The starting design is an antibody Fv set against a (2Fe-2S) ferredoxin domain-containing protein from Actinomycetes, possibly a single domain of it.

Target sequence: MSGPEVVVLLCRGCYCGTRDKHPQVDHDQQEQVLEAAADAHPGLELRVVDCLDECDRSNVAVLRRPSAPPRERDTWLGGFLTERATAALVMWAEAGGDGPLPDALAGLRFRHLPPRRRARG

Starting design: VH: EVQLQQSGTVLARPGTSVKMSCKASGYTSPYYFTHWVKQRPGQGLEWIGSIFHSQSDINYKQKFKGKAKLTAVTSASTAYMEVNSLTNEDSAVYYCTRGRYFGTAEYWGQGTLVTVSA VL: DIQMTQTTSSLSASLGDRVTIGCRASQDISKFLNWYQQKPDGAVRLLIYYASKLHSGVPSRFSGSGSGTHFSLTISNLEQEDIGTYFCHQVFSLPFTFGSGTKLEIK

Co-folded model of the target and the binder:
């Protein structure tokens, strides 16, 4: 049994999803929309995570395709704040998530540079 | 079964306004957009704009900004469109549509015919 | 604005035929393309979304294909109830736009 086709990692740690930074956004509704979509679609999984270390770009989401090659697996979105962006993501994910992002999401994409790790060997 | 019931035929004079409604029944999603689409006689379909049910996200095609005004009342499952300063160019059937996806019209109303004549 | 072109404005076919209706986008829209059917009485319904996904309650004789700029809707085993006008619709970029429609009649 293979896992989901698309996993949405939704940041709700640090400053993501807080009224302090985006008081005009209904963060709970955004999460509820994604949760409802995941409940309705077996190929889509929602994971609410604490912090993705990109708080300056809040709200942050990562679109993960687990079956993709490791370098193509994750697409990082910042400023993920509007109902149209949420609805566009749901459509893309329910369709399998294997094509280009719709215009409403493509402008939110950014390059994530993971922190360097020190090995002790 | 999902039904979108639109308000009835309008006969209007040039320079006046019309406000039409679109009420849903049987639609169970807690999140959705309503889109409005214009069709002049013998013509194709033209997207006017969209509104999220809470009114937190509203989009217009540029030519309809200031011409059409979209509103909605979530508790009544009803969306409205007002078209102002009517001319003969506004004579058309106006459809409302509803869908969870941005842009996709999963369900359509029966249309409201607006006829503008002097 | 993205222009959607349906070169064939009308088409006649016989019951049981396989019919293909084409749609071309003026730029790459990936798979963000829907198909709608408008019946002669004006009623409209969604058939296909995301280029190839069948909407709930739509008969499986309808299918969609394509990506990028070229798309098609295929109706296999044509039935009398399939009379109407078929529109493609891009949902890649605002403003959303429709093709001009292809009217299907049964001989």
């Amino acid at each position: 049994m293979s896992g989901p086709e698309v996993v949405v990692l939704l940041c709700r740690g640090c400053y993501c999803g807080t009224r302090d930074k985006h008081p005009q956004v209904d963060h709970d509704q955004q999460e509820q929309v994604l949760e409802a979509a995941a409940d309705a679609h077996p190929g889509l999984e929602l994971r609410v995570v604490d912090c993705l270390d990109e708080c300056d770009r809040s709200n942050v989401a990562v679109l993960r395709r687990p079956s993709a090659p490791p370098r193509e697996r994750d697409t990082w979105l910042g400023g993920f704040l509007t109902e149209r962006a949420t609805a566009a993501l749901v459509m893309w994910a329910e369709a399998g998530g294997d094509g280009p992002l719709p215009d409403a999401l493509a402008g939110l994409r950014f390059r994530h540079l993971p922190p360097r790790r020190r090995a002790r060997g | 079964e999902v039904q979108l019931q639109q308000s009835g035929t309008v006969l209007a004079r040039p320079g006046t306004s019309v406000k039409m409604s679109c009420k849903a029944s049987g639609y169970t999603s807690p999140y959705y957009f309503t889109h409005w689409v214009k069709q002049r006689p013998g013509q194709g379909l033209e997207w006017i704009g969209s509104i999220f049910h809470s009114q937190s996200d509203i989009n217009y095609k540029q030519k309809f900004k200031g011409k059409a005004k979209l509103t909605a009342v979530t508790s009544a499952s009803t969306a409205y469109m007002e078209v102002n300063s009517l001319t003969n160019e506004d004579s058309a059937v106006y459809y409302c549509t509803r869908g969870r996806y941005f842009g996709t019209a999963e369900y359509w109303g029966q249309g409201t015919l607006v006829t503008v004549s002097a | 604005d993205i222009q959607m072109t349906q070169t064939t404005s009308s088409l006649s076919a016989s019951l049981g035929d396989r019919v293909t209706i084409g749609c071309r986008a003026s730029q790459d829209i990936s798979k963000f393309l829907n198909w709608y059917q408008q019946k002669p009485d004006g009623a409209v319904r969604l058939l296909i979304y995301y280029a190839s996904k069948l909407h709930s309650g739509v008969p499986s004789r309808f299918s969609g294909s394509g990506s990028g700029t070229h798309f098609s809707l295929t109706i296999s085993n044509l039935e009398q109830e399939d009379i109407g006008t078929y529109f493609c619709h891009q949902v890649f970029s605002l403003p959303f736009t429709f093709g001009s429609g292809t009217k299907l009649e049964i001989k």

Numbering runs sequentially along each chain rather than following an antibody scheme. The heavy chain sits over the target's helical residues Gln29, Val33, Glu83, Arg84 and Ala87, with its third loop reaching Met91 and Glu94. The light chain covers target Met91, Trp92, Ala95 and the stretch from Pro100 to Asp103. All structures and outcomes here are model predictions, untested by experiment. Each variant is compared with the template, the best design up to that point.

The first variant changes heavy-chain tyrosine 31 to aspartate and light-chain leucine 94 to arginine. Predicted binding is far weaker. Tyr31 rests on target Val33 in the template, while Leu94 has no steady partner. A charge is a poor substitute for a ring against valine, but the variant cannot be placed reliably, so either edit could be responsible.

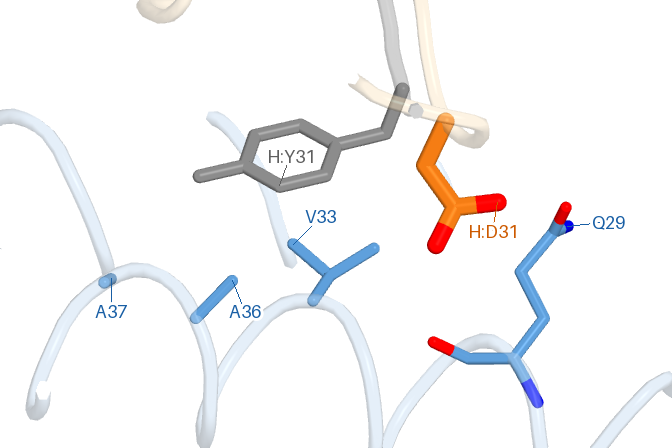
Heavy-chain tyrosine 31 to aspartate, overlaid on the template's pose near target Gln29 and Val33, with the old side chain gray, the new one orange and target residues blue. Each close-up shows one of several predicted models, with close polar atoms joined by dashes; the text counts only contacts that most of the models share.

Changing heavy-chain phenylalanine 52 to tyrosine and heavy-chain tyrosine 101 to aspartate is predicted to improve binding. Tyr52 keeps the packing on target Glu83 and adds a hydrogen bond to Gln29. Asp101 still touches target Met91, but gives up a hydrogen bond to Glu94 and puts a like charge beside it. That makes Tyr52 the likelier source of the gain, though neither edit is tested alone. This variant becomes the template.

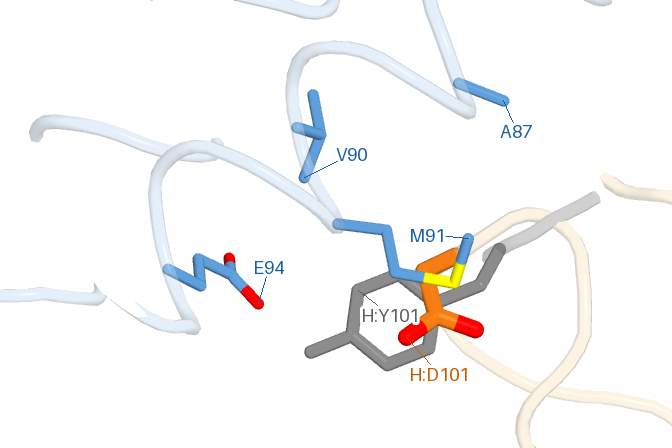
Heavy-chain tyrosine 101 to aspartate, with target Val90, Met91 and Glu94.

Next come heavy-chain aspartate 101 to tyrosine, a reversal, and light-chain leucine 94 to glutamate. Predicted affinity rises. The restored ring packs on target Glu94 and removes the like-charge pairing. Where light-chain Leu94 only grazes target Arg84, the glutamate forms a salt bridge, while heavy-chain Asp57 loses its own bridge to that arginine. Both edits plausibly improve the charge match, and both are carried forward.

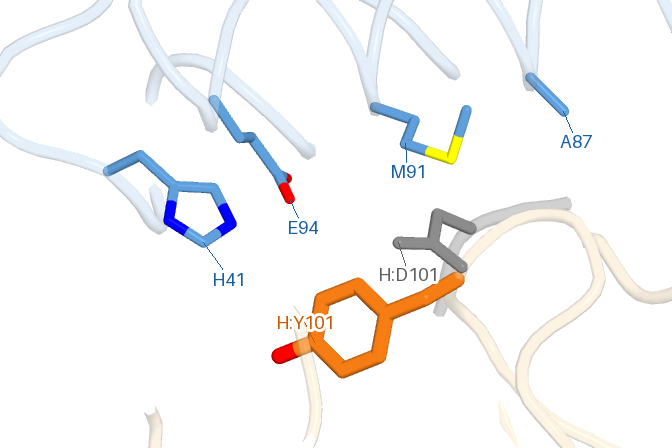
Heavy-chain aspartate 101 to tyrosine, with target Met91 and Glu94.

With heavy-chain tyrosine 52 to lysine and heavy-chain asparagine 59 to tryptophan, predicted affinity falls sharply. In the template, Tyr52 lies against target Gln29 and Glu83, and Asn59 just brushes Arg84. No dependable pose emerges for the variant. Losing the ring or crowding the arginine with tryptophan could each be the cause.

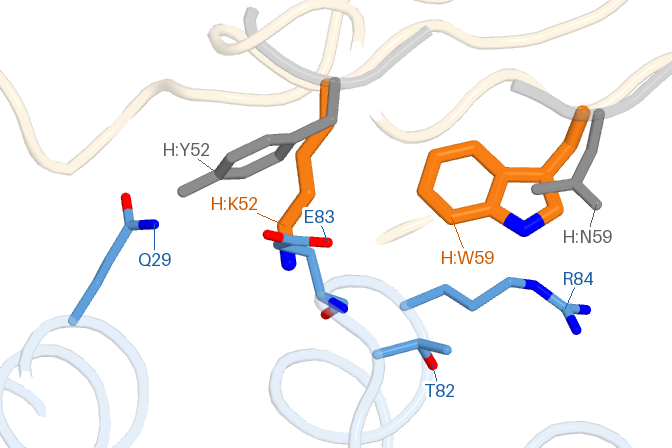
Heavy-chain tyrosine 52 to lysine and asparagine 59 to tryptophan, overlaid on the template's pose near target Gln29, Glu83 and Arg84.

The pairing of heavy-chain asparagine 59 to aspartate with light-chain serine 93 to lysine is predicted to be very harmful. Asp59 does gain a salt bridge to target Arg84. Lys93, however, only leans on target Asp103, losing the serine's hydrogen bond, and heavy-chain Phe102 comes off target Ala87, Ala88 and Met91. The new bridge apparently cannot make up for these losses.

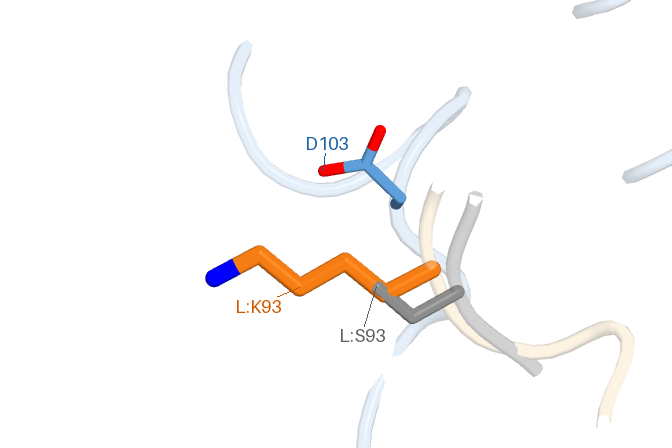
Light-chain serine 93 to lysine, with target Asp103.

Heavy-chain tyrosine 31 to glutamine, together with heavy-chain asparagine 59 to lysine, is predicted to be harmless, with no real gain. Gln31 keeps contact with target Val33 and reaches Glu83, but drops the tyrosine's contacts with Gln29 and Gln32. Lys59 packs on target Arg84 despite their like charges. Both positions seem to have some latitude, unless the effects cancel. The template stays.

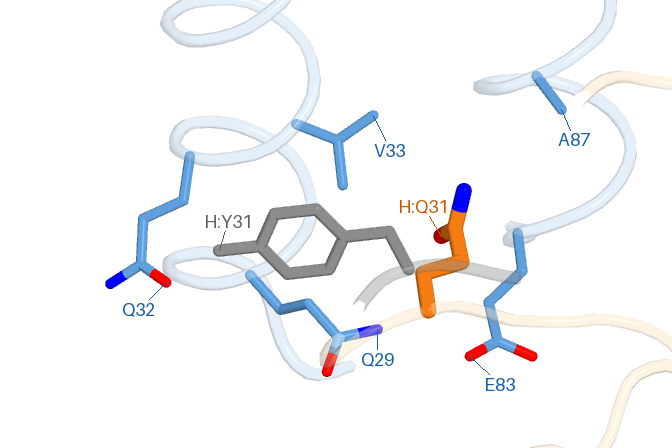
Heavy-chain tyrosine 31 to glutamine, with target Gln29, Gln32, Val33 and Glu83.

After heavy-chain tyrosine 101 to phenylalanine and light-chain serine 30 to glutamate, predicted affinity is much lower. The original residues pack on target Glu94 and Pro100, respectively. The variant has no trustworthy pose, so contacts cannot show whether the missing hydroxyl or the added charge matters more.

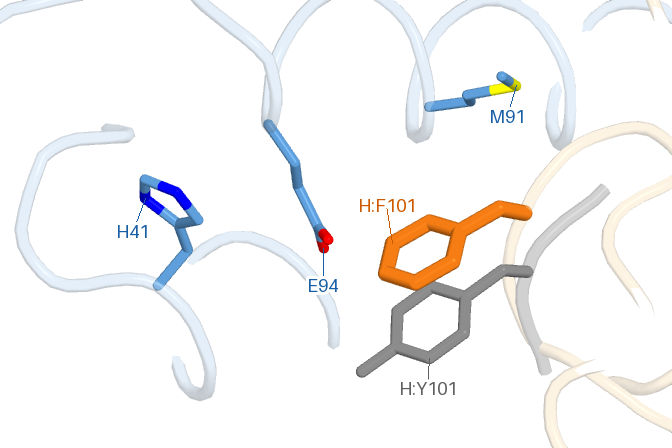
Heavy-chain tyrosine 101 to phenylalanine, with target Met91 and Glu94.

Another variant takes heavy-chain tyrosine 52 to asparagine and heavy-chain serine 56 to tyrosine. The pair is predicted to impair binding severely. Asn52 hydrogen-bonds to target Glu83 but loses the ring's packing and its bond to Gln29. Tyr56 gives up the serine's bond to Glu83 and finds no lasting partner. The aromatic ring appears useful at position 52, and moving it along the loop does not replace it.

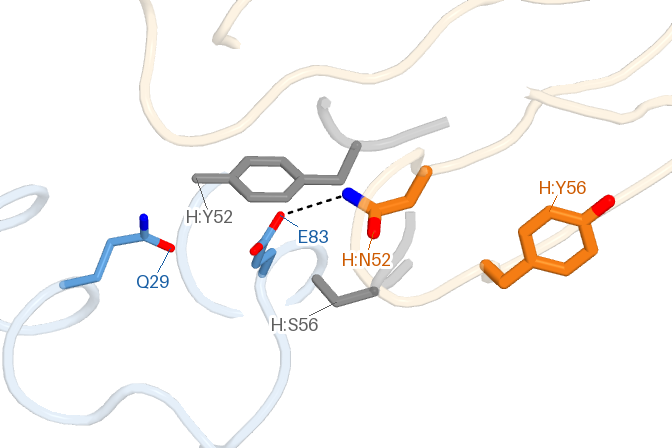
Heavy-chain tyrosine 52 to asparagine and serine 56 to tyrosine, with target Gln29 and Glu83.

For heavy-chain phenylalanine 102 to valine plus light-chain aspartate 28 to glutamate, predicted binding is weaker. Phe102 spans target Arg84, Ala87, Ala88 and Met91, whereas valine reaches only Arg84. Glu28 touches target Pro100 just as the aspartate does. The likely cost is at position 102, since small alanines leave a helix surface that takes a large side chain to cover.

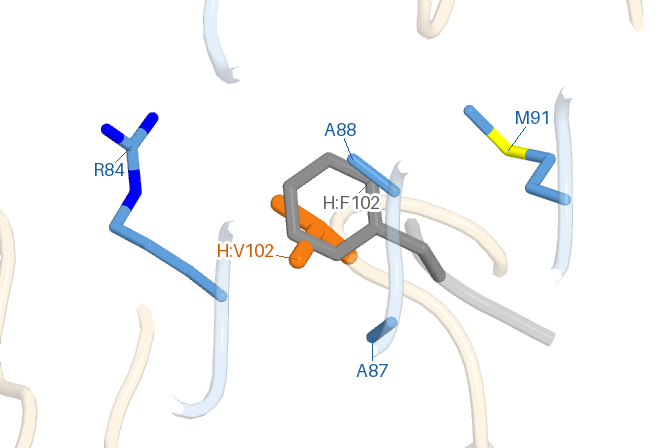
Heavy-chain phenylalanine 102 to valine, with target Arg84, Ala87, Ala88 and Met91.

Predicted affinity also falls with heavy-chain tyrosine 101 to asparagine and light-chain phenylalanine 92 to serine. Asn101 touches target Met91 in place of Glu94. Ser92 keeps the backbone hydrogen bond to target Asp103 but loses the packing on Pro100, Leu101 and Pro102. That loop probably needs nonpolar cover, although heavy-chain Phe102 also loses contacts here.

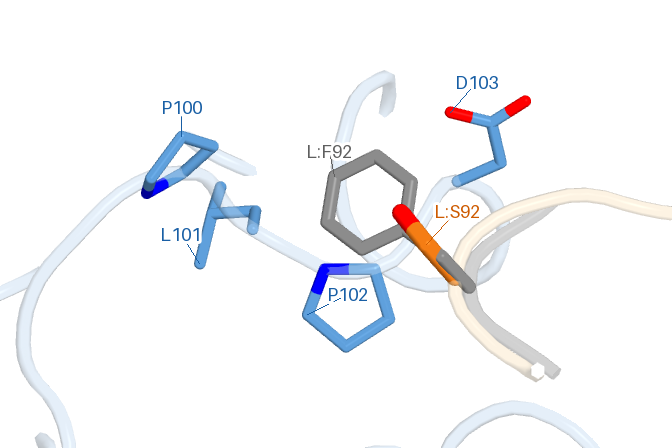
Light-chain phenylalanine 92 to serine, with target Pro100, Leu101, Pro102 and Asp103.

Light-chain phenylalanine 32 to arginine and light-chain serine 93 to lysine together give far weaker predicted binding. Phe32 sits among target Met91, Trp92, Ala95 and Pro102. Arg32 hydrogen-bonds to the backbone of target Asp98 and Pro100 and still touches Pro102, but leaves the helix. Lys93 hardly meets target Asp103. Polar bonds seem a poor trade for this hydrophobic packing, though the lysine may share the blame.

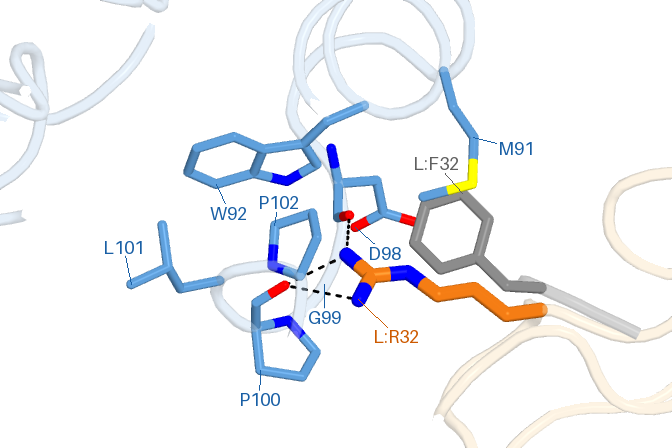
Light-chain phenylalanine 32 to arginine, with target Met91, Trp92, Asp98, Pro100 and Pro102.

With heavy-chain serine 56 to asparagine and heavy-chain threonine 104 to valine, predicted affinity is higher. Neither new residue has a steady target contact, and the serine's hydrogen bond to target Glu83 is gone. Nearby, the backbone of heavy-chain His53 now bonds to Glu83, while heavy-chain Tyr52 loses its bond to target Gln29 and packs on Arg84. The loops may settle more favorably, but direct contacts do not explain the gain. Both edits join the template.

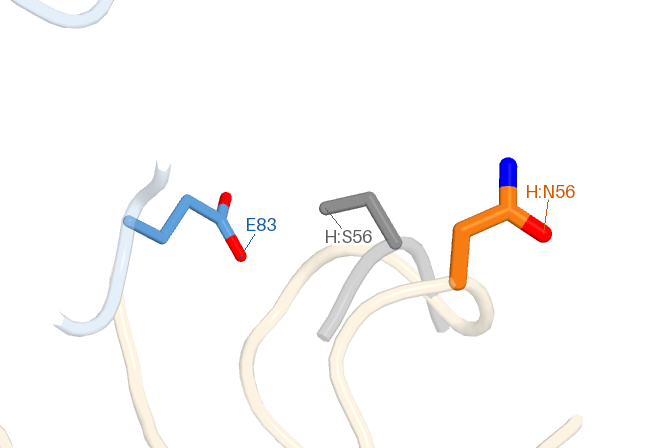
Heavy-chain serine 56 to asparagine, with target Glu83.

Combining heavy-chain alanine 105 to proline with light-chain phenylalanine 92 to isoleucine is predicted to be harmful. Ile92 preserves the phenylalanine's contacts from target Pro100 to Asp103, and position 105 stays off the target. Heavy-chain Phe102, though, loses target Ala87 and Ala88. Proline may distort that loop, or isoleucine may fit less snugly than the ring.

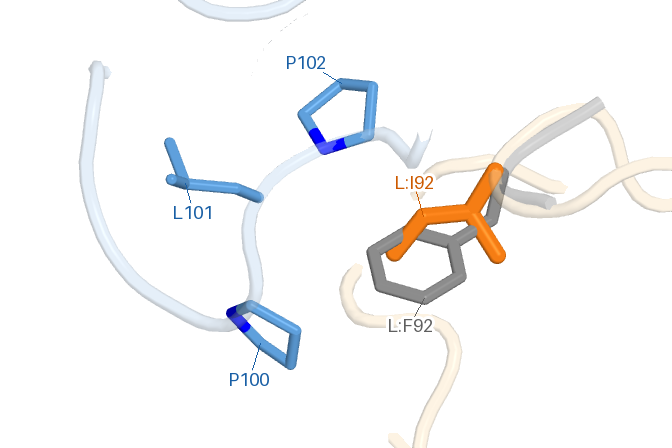
Light-chain phenylalanine 92 to isoleucine, with target Pro100, Leu101 and Pro102.

When light-chain valine 91 to glycine accompanies light-chain phenylalanine 92 to isoleucine, predicted affinity drops steeply. Ile92 again keeps its loop contacts, and position 91 only skims target Met91 before and after. Light-chain Lys53 loses a salt bridge to target Glu94. Since the other Ile92 variant suffers less, glycine may be loosening the binder's own loop, which the contacts alone would not reveal.

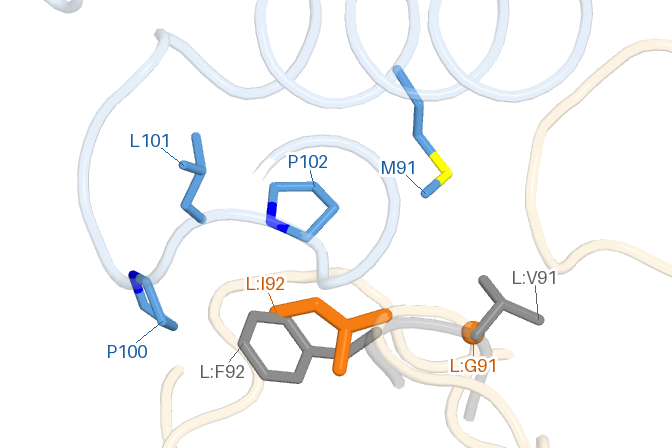
Light-chain valine 91 to glycine and phenylalanine 92 to isoleucine, with target Met91, Pro100, Leu101 and Pro102.

The edits heavy-chain tyrosine 52 to phenylalanine and heavy-chain serine 54 to asparagine are predicted to impair binding. Phe52 actually packs more widely, adding target Glu83 and Ala87 to Arg84. But the backbone hydrogen bonds from heavy-chain positions 53 and 54 to Glu83 disappear, and Asn54 makes only glancing contact. Those bonds may matter more than the extra packing.

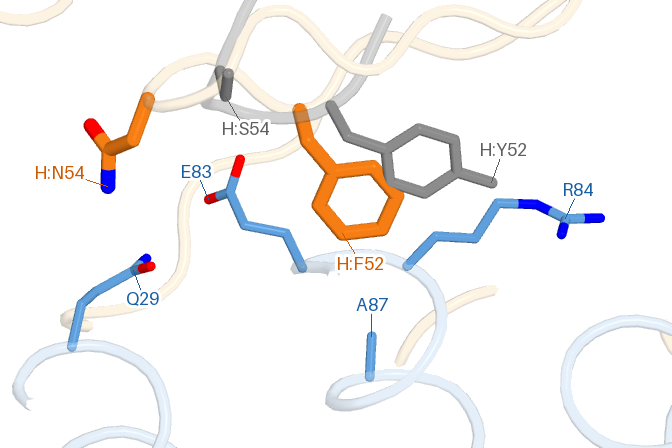
Heavy-chain tyrosine 52 to phenylalanine and serine 54 to asparagine, with target Gln29, Glu83, Arg84 and Ala87.

Heavy-chain tyrosine 52 to glutamate with light-chain serine 93 to lysine leaves predicted affinity far lower. Glu52 trades packing on target Arg84 for a like charge beside Glu83, and the neighboring backbone bonds to Glu83 are lost, plausibly through repulsion. Lys93 touches target Asp103 more than the serine does in this template, yet again forms no salt bridge.

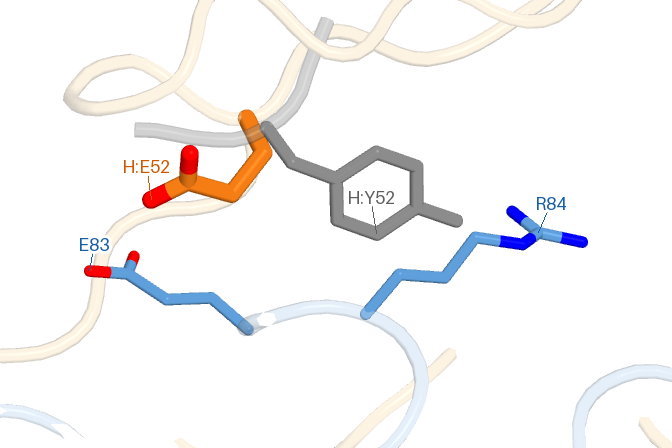
Heavy-chain tyrosine 52 to glutamate, with target Glu83 and Arg84.

For heavy-chain phenylalanine 102 to valine and light-chain phenylalanine 32 to histidine, predicted binding is much weaker. Val102 touches only target Arg84, abandoning Ala87, Ala88, Met91 and Ala104. His32 keeps target Pro102 but loses Met91, Trp92 and Ala95. The whole pose shifts, suggesting that these two rings help seat the antibody on the helix.

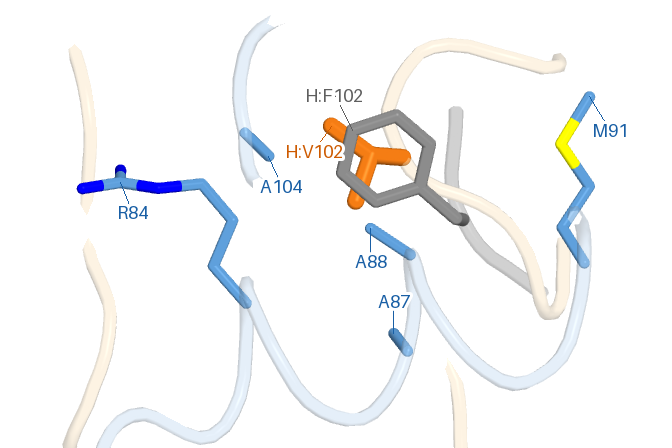
Heavy-chain phenylalanine 102 to valine, with target Arg84, Ala87, Ala88, Met91 and Ala104.

The best design overall carries heavy-chain phenylalanine 52 to tyrosine, serine 56 to asparagine and threonine 104 to valine, plus light-chain leucine 94 to glutamate. Its predicted binding is far stronger than the starting design's, and its interface is modelled with confidence.

Final design: VH: EVQLQQSGTVLARPGTSVKMSCKASGYTSPYYFTHWVKQRPGQGLEWIGSIYHSQNDINYKQKFKGKAKLTAVTSASTAYMEVNSLTNEDSAVYYCTRGRYFGVAEYWGQGTLVTVSA VL: DIQMTQTTSSLSASLGDRVTIGCRASQDISKFLNWYQQKPDGAVRLLIYYASKLHSGVPSRFSGSGSGTHFSLTISNLEQEDIGTYFCHQVFSEPFTFGSGTKLEIK

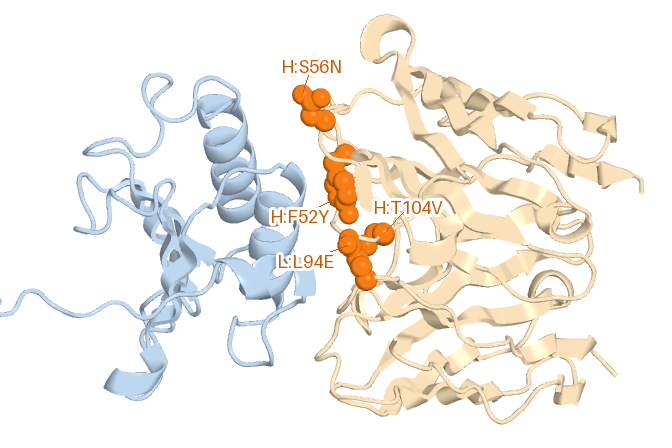
The whole final complex, with the target pale blue, the binder pale orange and side chains that differ from the start as orange spheres.

The predictions favor large nonpolar side chains over the middle of this site. Heavy-chain Phe102 covers target Ala87, Ala88 and Met91, light-chain Phe32 covers Met91, Trp92, Ala95 and Pro102, and light-chain Phe92 lies along Pro100 to Pro102 while its backbone bonds to Asp103. Around that core, they favor an aromatic ring at heavy-chain 52, preferably tyrosine, and a loop that offers backbone hydrogen bonds to target Glu83. Charges are paired at the edges, with light-chain Glu94 facing target Arg84 and light-chain Lys53 facing target Glu94.

The predictions argue against shrinking the three phenylalanines or making them polar, replacing the ring at heavy-chain 52 with a charged or small residue, and putting glycine at light-chain 91. Lysine at light-chain 93 accompanies a large predicted loss every time, despite the nearby aspartate. Because the edits come in pairs, these single-position lessons remain inferences, but the consistent preference is to keep the hydrophobic core covered and tune the polar contacts around it.